Student: What is the target, and where does the binder sit on it?

Tutor: It is a DUF1428 domain-containing protein from Bacillaceae. The site is mostly helical, with contributions from strands and loops. None of the binders here has been made or tested; their structures and binding outcomes are all computed.

Student: The target sequence is: MYTTIYIYRVKRENVESFLDINEKASEIYLANGALEDNTYLADDISGDHGCSGLVDLIDIKDNEVVLFGQTVFRNKSHCEAVMKLVNDDEEINKLFNDMTEIIDLSKVVTASFIKAVN

The starting binder, an antibody Fv, is: VH: QVQLQQSGPRLVRPSQTLSLTCAISGDSVSGSKAMWSWIRQSPSRGLEWLGRTVHFPFWINDYAVSVKSRITVNPDTSRNQFTLQLNSVTPEDTALYYCARSGGLNAKTNHVLDYWGQGTLVTVSS VL: QSALTQPASVSGSPGQSITISCTGTSSDVENLKYVSWYQQHPDKAPKVLLYEVSKRPSGVSSRFSGSKSGNTASLTISGLQAEDQADYHCSSRGSDKNPVFGGGTKLTVL

Here is the predicted structure of the unmutated complex.
């Protein structure tokens, strides 16, 4: 299993538009073979039990909502194959452009992970 | 400092593929902070944007309608470069070709070309 | 035909101010909200002078200023110098969100 995660900080007035755009992008990823593509609203990111919260690690403005995105693939090679199929998709380009109108994508926190074998 | 260094042939025969390379230093082609474009310039048409690639969250390409059926822009993360391929060229594709970087992944700056390569004059003739 | 119209040439004497216009159609550009200007000396690549109508990148002289009124953007160069002799291109975001360019203006410093 290979997964890519995203932490979004979205102004409150833009959350509905963000979710609409992200849902349409999700359909494209899934149609091209992604195993899962999910978006979550933050619930409790303050940290408990002596652990740090996400609020301790990223700068979150008072007018922002935090969302978590995750796309899951069988492995890295599968991820690369899916992304190549989406590479020239005209609808994904429209959604990308729409997203740049509501958030600065360069400030999205992202990481990729490989399922630990044990 | 970001620098873009172009390479590729200067003479291409009609019906062949024009291929140019843009090597990047001082930045990463796969960085989420920029878009990577090809532009050409001719006396009759001026500056003309041809296409771009961007990595967010994966590689996404977009192309000018006028060349969409013939163009490919490919990133190469291992060499930190991106390429232009233009198929089935005619003498009308004779132009000075530039690669360029656009700033930021937001609507205010993502179309602003802040760093340019040195240019490559490509002539298409028999 | 360019979606952005510029005069083919303008001229001025050293020390004077000149203005170069850039006019768009509402159907092909986003009302010039994100206008940029490029300077291009002979045999050189373009260099960005202004973006977002009037913002200057670091290292660009304050002699270069920009404005917009309706569907026309203007680049003003004050205190003309010989080194300002170049081609000037306006650019904006097209309806597809990608750059479109004006035809360019040749500035001659007399």
């Amino acid at each position: 299993m290979y997964t890519t995660i995203y932490i979004y900080r979205v102004k409150r007035e833009n959350v509905e538009s963000f979710l609409d755009i992200n849902e349409k992008a999700s359909e494209i990823y899934l149609a091209n073979g992604a195993l899962e593509d999910n978006t979550y609203l933050a619930d409790d990111i303050s940290g408990d039990h002596g652990c740090s919260g996400l609020v301790d690690l990223i700068d979150i403005k008072d007018n922002e909502v935090v969302l978590f995105g995750q796309t899951v693939f069988r492995n890295k090679s599968h991820c690369e194959a899916v992304m190549k199929l989406v590479n020239d998709d005209e609808e994904i380009n429209k959604l990308f452009n729409d997203m740049t109108e509501i958030i600065d994508l360069s400030k999205v926190v992202t990481a990729s992970f490989i399922k630990a074998v044990n | 400092q970001v620098q873009l260094q172009q390479s590729g042939p200067r003479l291409v025969r009609p019906s062949q593929t024009l291929s140019l390379t843009c090597a990047i230093s001082g930045d990463s082609v796969s960085g989420s902070k920029a878009m990577w474009s090809w532009i050409r310039q001719s006396p009759s048409r001026g500056l003309e944007w041809l296409g771009r690639t961007v990595h967010f969250p994966f590689w996404i390409n977009d192309y000018a309608v006028s060349v969409k059926s013939r163009i490919t822009v490919n990133p190469d993360t291992s060499r930190n470069q991106f390429t232009l391929q233009l198929n089935s060229v005619t003498p009308e594709d004779t132009a000075l070709y530039y690669c360029a970087r656009s700033g930021g992944l937001n609507a205010k700056t993502n179309h602003v070309l802040d760093y340019w390569g040195q240019g490559t004059l490509v002539t298409v003739s028999s | 035909q360019s979606a952005l119209t510029q005069p083919a040439s303008v001229s001025g004497s050293p020390g004077q101010s000149i203005t170069i216009s850039c006019t768009g159609t509402s159907s092909d550009v986003e009302n010039l909200k994100y206008v940029s200007w490029y300077q291009q000396h002979p045999d050189k690549a373009p260099k960005v002078l202004l973006y977002e109508v009037s913002k200057r990148p670091s290292g660009v002289s304050s002699r270069f200023s920009g404005s917009k009124s309706g569907n026309t953007a203007s680049l003003t160069i004050s205190g003309l110098q010989a080194e300002d002799q170049a081609d000037y291109h306006c650019s904006s975001r097209g309806s597809d969100k990608n750059p479109v360019f004006g035809g360019g203006t040749k500035l001659t410093v007399l």

Numbering runs sequentially along each chain. The first candidate has two heavy-chain swaps, V54W in CDR-H2 and L105D in CDR-H3. V54 rests against target F96, while heavy-chain L105 touches target L105 and S106 and shares a backbone hydrogen bond with that leucine. What would you expect the pair to do to binding, if anything?

Tutor: Probably weaken it greatly. No reliable bound structure is predicted, so there are no new contacts to inspect. Tryptophan may crowd target F96, or aspartate may put a charge against a nonpolar surface, but their effects cannot be separated. The start remains the best design so far.

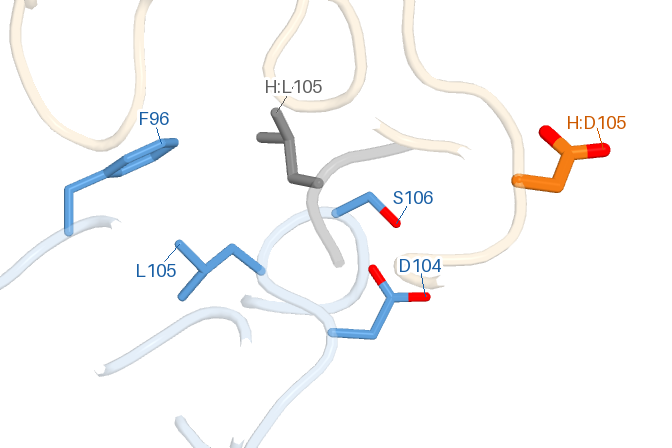
Heavy-chain L105D is laid onto the earlier design's pose, with the old side chain gray, the new one orange, and target F96, D104, L105 and S106 blue. These views use one predicted model apiece and draw its polar contacts as dashes; only those that persist from model to model count as bonds in the text.

Student: Heavy-chain I60, in CDR-H2, lies against target N93 and F96. Does I60L weaken or strengthen binding?

Tutor: It is predicted to strengthen it. Leucine keeps the contact with target F96 and meets I92 in place of N93. The two side chains are the same size, but leucine branches farther from the backbone, which probably suits this hydrophobic patch. I60L is carried forward.

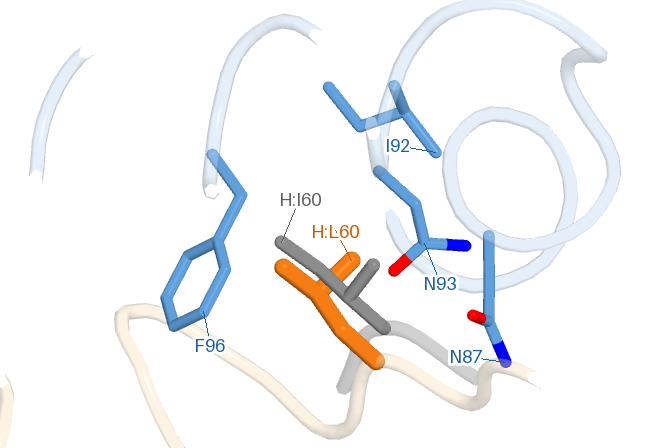
Heavy-chain I60L is shown with target N87, I92, N93 and F96.

Student: The backbone of heavy-chain N61, in CDR-H2, hydrogen-bonds to target N87 and N93, and that of light-chain D96, in CDR-L3, to target N97. Is heavy-chain N61L with light-chain D96T bad news for binding?

Tutor: Yes, predicted binding suffers badly, and neither swap is kept. Those backbone bonds survive, the leucine leans on target N87, and heavy-chain R52 moves its hydrogen bond from target N93 to N97. Such modest changes do not explain so large a loss.

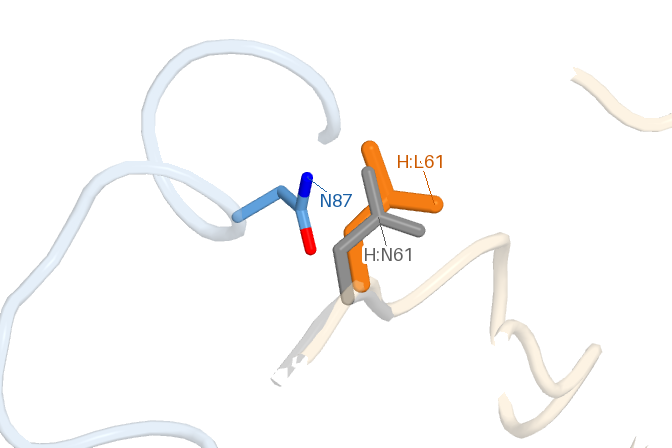
Heavy-chain N61L is shown beside target N87.

Student: Heavy-chain N106, in CDR-H3, sits against target D104. What should N106R do to the strength of binding?

Tutor: Probably weaken it severely. Arginine beside aspartate sounds attractive, yet the prediction settles on no dependable complex. The long side chain may not fit where this loop approaches the target, whatever its charge. The swap is dropped.

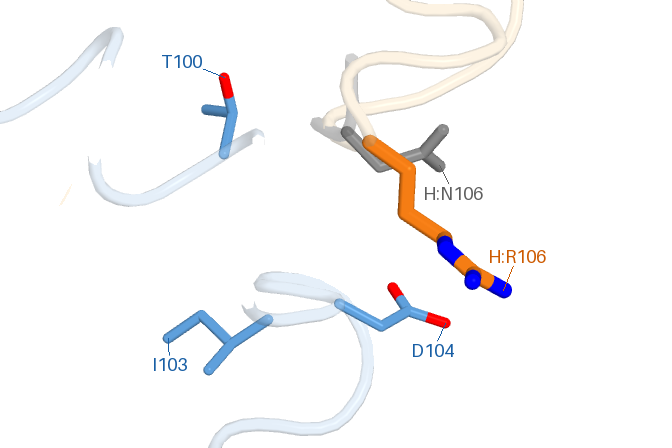
Heavy-chain N106R is shown with target T100, I103 and D104.

Student: Heavy-chain S32, in CDR-H1, has no consistent target contact, while heavy-chain F58, in CDR-H2, nestles among target Y29, M83, V86 and N87. Do S32E and F58I together weaken or strengthen binding?

Tutor: They weaken it in the model. Isoleucine retains target M83, V86 and N87 but loses Y29, and the glutamate only grazes target L105, S106 and T110. Heavy-chain N106 gains a hydrogen bond to target D104, but heavy-chain F56 leaves target F96, and backbone bonds from heavy-chain N61 to target N87 and light-chain D96 to target N97 disappear. Isoleucine may lack the ring's reach, though the glutamate could also be responsible. Neither stays.

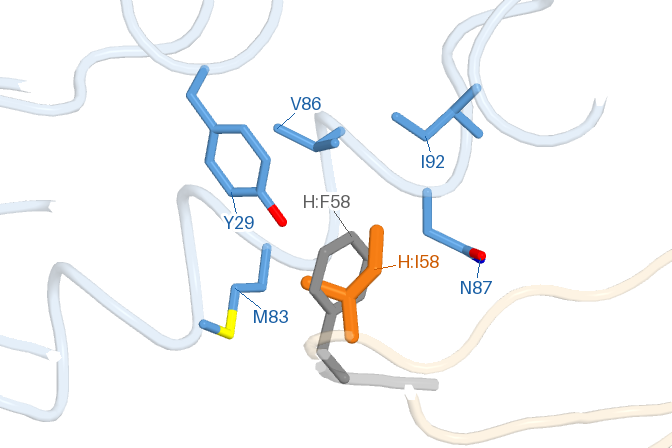
Heavy-chain F58I is shown among target Y29, M83, V86, N87 and I92.

Student: Heavy-chain F56, also in CDR-H2, touches target F96, L105 and V108. Plainly put, is F56M bad news for binding?

Tutor: Yes, modelled binding suffers. Methionine still reaches target F96 and L105, but not V108. Heavy-chain L60 picks up target N87, while light-chain E30 ends up near the similarly charged target E101. A broad, rigid ring likely covers this hydrophobic surface better than a flexible chain, so phenylalanine stays.

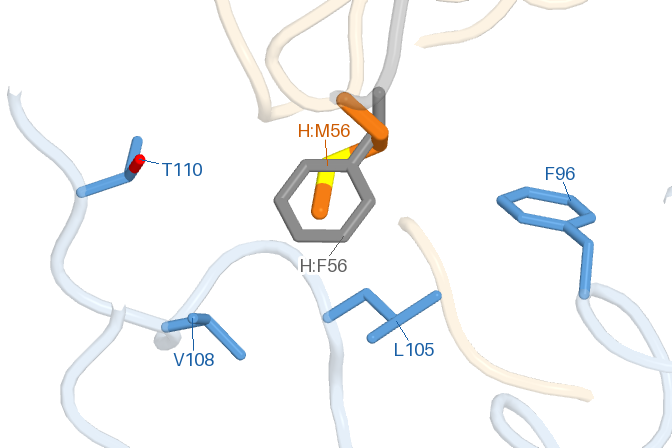
Heavy-chain F56M is shown with target F96, L105, V108 and T110.

Student: Heavy-chain A107, in CDR-H3, bonds backbone to backbone with target T100 and rests on E101. What would you expect from A107W, if anything?

Tutor: Probably much weaker binding, with no trustworthy bound arrangement. A backbone hydrogen bond holds the two chains close together, which may leave too little room for tryptophan's rings. It is not kept.

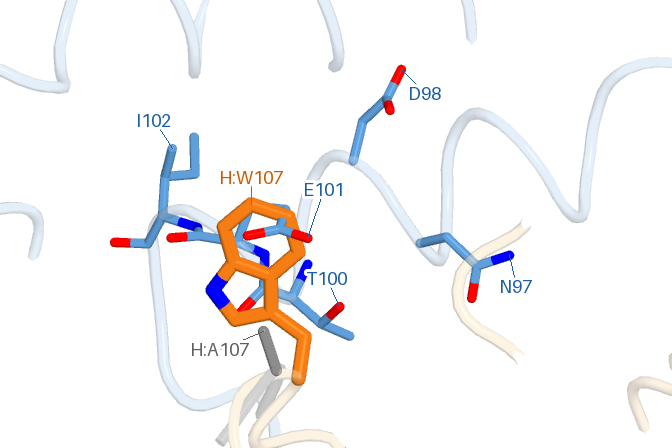
Heavy-chain A107W is laid onto the earlier design's pose beside target N97, D98, T100, E101 and I102.

Student: With that same alanine against target T100 and E101, does heavy-chain A107V weaken or strengthen binding?

Tutor: It weakens predicted binding sharply, and again the complex is uncertain. Valine is much smaller than tryptophan, but it branches right beside the backbone, where it could crowd the contact or change the loop's shape. Alanine stays.

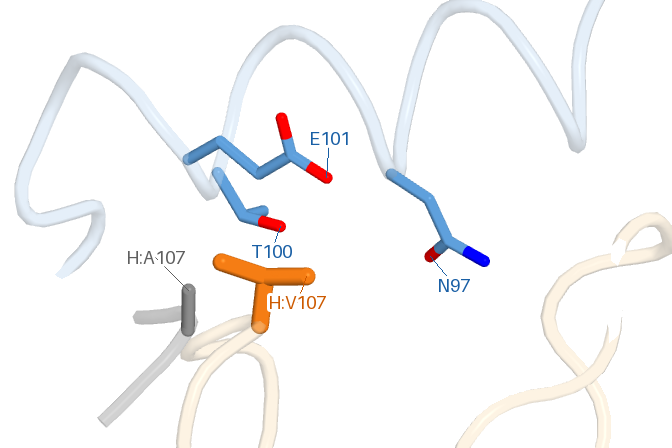
Heavy-chain A107V is shown with target N97, T100 and E101.

Student: Another candidate combines heavy-chain V54I, where valine touches target F96, with heavy-chain A107R, where alanine meets target T100 and E101. Is that bad news for binding?

Tutor: Yes, computed binding suffers greatly. Isoleucine still touches target F96, and arginine keeps alanine's contacts while adding a hydrogen bond to the backbone of target E101. Heavy-chain N106 also bonds to target D104. However, heavy-chain W59 loses its backbone bond to target N87, and the salt bridge from light-chain K97 to target E101 becomes a simple contact. Arginine can be accommodated, then, but perhaps at its neighbors' expense. Neither swap can be blamed alone, and both are dropped.

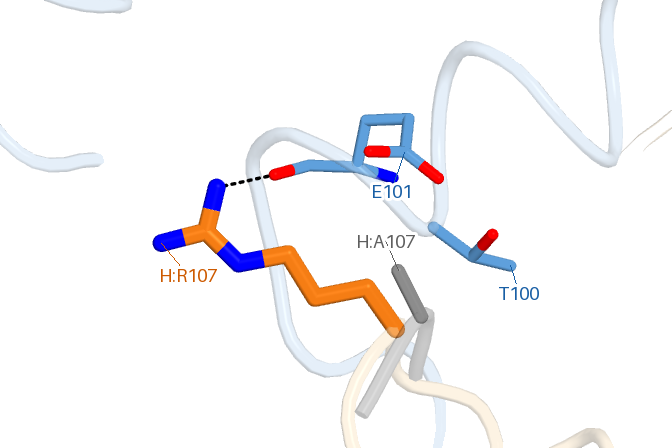
Heavy-chain A107R is shown with target T100 and E101.

Student: Light-chain N98, in CDR-L3, makes no lasting contact with the target. What would N98Y do to binding, if anything?

Tutor: Probably weaken it a great deal. No convincing bound structure emerges, and direct contacts offer no explanation. A bulky ring might disturb the loop or its fit against the heavy chain, but that is a guess. Asparagine stays.

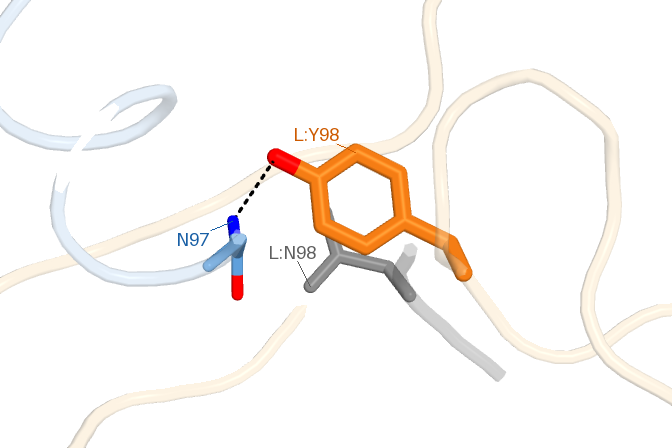
Light-chain N98Y is shown with target N97.

Student: Its neighbor, light-chain K97, touches target N97 and forms a salt bridge with target E101. Does K97G weaken or strengthen binding?

Tutor: It strengthens it, by prediction. Glycine gives up the salt bridge and only brushes target N97, but light-chain R93 gains a hydrogen bond to target T100. Exposed salt bridges are often worth little, and a smaller, more flexible residue may let that arginine settle better. K97G joins heavy-chain I60L in the best design so far.

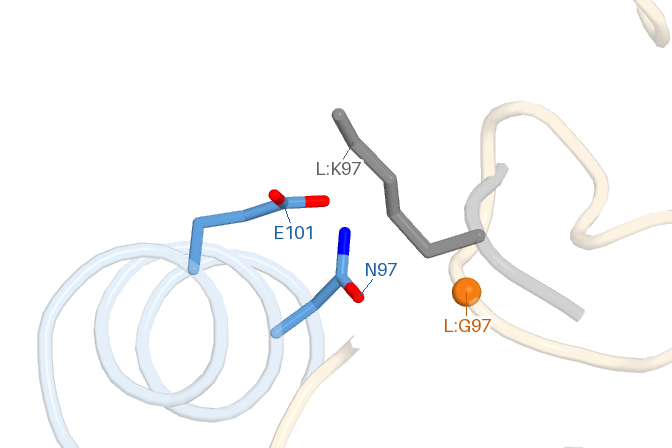
Light-chain K97G is shown with target N97 and E101.

Student: Heavy-chain S32 now just skims target S106, and heavy-chain N106 lies against target D104. Is S32R with N106S bad news for binding?

Tutor: No, good news: predicted binding rises. The arginine reaches target T110 on a strand, and the serine keeps the contact with target D104. Nearby, heavy-chain L105 gains a backbone hydrogen bond to target D104, and heavy-chain A107 settles against target T100. A smaller residue may let CDR-H3 sit closer, which would fit the N106R result, but the new T110 contact could matter too. The swaps are carried forward together.

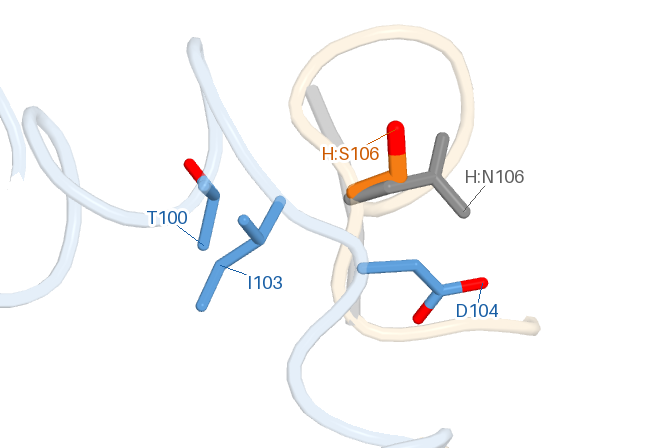
Heavy-chain N106S is shown with target T100, I103 and D104.

Student: Heavy-chain L105 now touches target L105 and S106, with its backbone bonded to target D104 and L105. What would you expect heavy-chain L105M to do?

Tutor: Probably nothing much. Methionine keeps the contacts with target L105 and S106 and adds F96, but the bond to D104 goes. Heavy-chain F58 also picks up target T4. The gains and the loss may roughly cancel, and the best design so far keeps leucine.

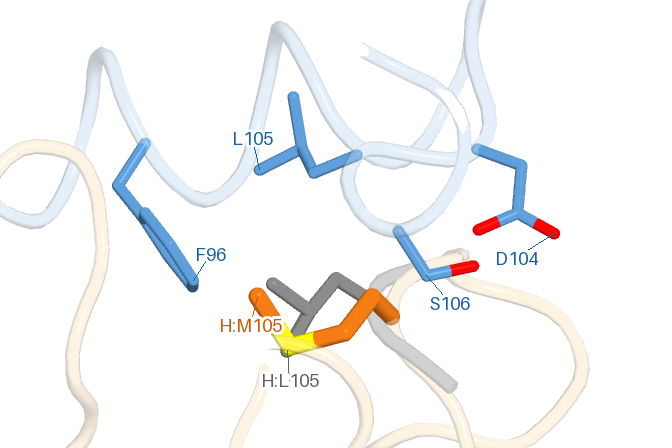
Heavy-chain L105M is shown with target F96, D104, L105 and S106.

Student: Heavy-chain L60 rests on target I92 and F96. Does L60I, restoring the starting residue, weaken or strengthen binding?

Tutor: It weakens modelled binding. Isoleucine holds target F96 but loses I92. Heavy-chain N61 rearranges its hydrogen bonding to target N87 and adds a bond to D88, apparently without making up the difference. This agrees with the earlier comparison and suggests that reaching target I92 matters. Leucine stays.

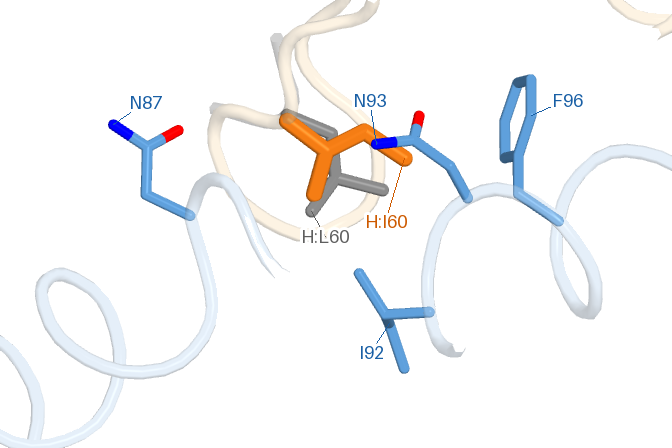
Heavy-chain L60I is shown with target N87, I92, N93 and F96.

Student: Which design comes out best overall?

Tutor: The one with heavy-chain S32R, I60L and N106S and light-chain K97G. It is predicted to bind far better than the start, and its interface is modelled with confidence.

Its sequence is: VH: QVQLQQSGPRLVRPSQTLSLTCAISGDSVSGRKAMWSWIRQSPSRGLEWLGRTVHFPFWLNDYAVSVKSRITVNPDTSRNQFTLQLNSVTPEDTALYYCARSGGLSAKTNHVLDYWGQGTLVTVSS VL: QSALTQPASVSGSPGQSITISCTGTSSDVENLKYVSWYQQHPDKAPKVLLYEVSKRPSGVSSRFSGSKSGNTASLTISGLQAEDQADYHCSSRGSDGNPVFGGGTKLTVL

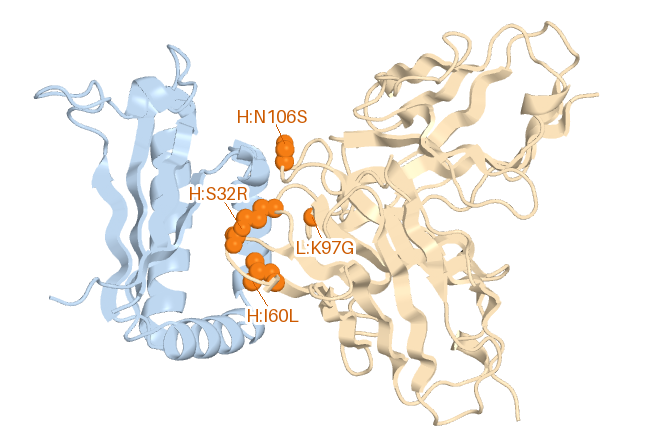
The whole final complex is shown with the target pale blue, the binder pale orange, and side chains that differ from the start as orange spheres.

Student: So what does this target want from a binder?

Tutor: The predictions favor a closely fitted hydrophobic cluster around target F96, made by heavy-chain M35, V54, F56 and L60. In that chain, they prefer phenylalanine to methionine at 56 and leucine to isoleucine at 60. Heavy-chain F58 covers target C79 and M83, though the case for its ring rests on a paired swap.

They also favor a CDR-H3 whose backbone bonds to target T100, D104 and L105, with leucine or methionine at heavy-chain 105, a small residue at 106 and alanine at 107. Serine at 106 is favored together with arginine at heavy-chain 32. Polar contacts complete the site: heavy-chain R52 and N61 bond to target N93, the latter also to N87, and light-chain K33 and R93 pair with target E101, with glycine preferred to lysine at light-chain 97.

They argue against arginine at heavy-chain 106, bulky or branched residues at heavy-chain 107, and tyrosine at light-chain 98. Larger residues at heavy-chain 54, aspartate at heavy-chain 105, and heavy-chain N61L with light-chain D96T are suspect, though seen only in pairs. Near this target's acidic residues, a side chain that lets the loops fit appears to count for more than an opposite charge.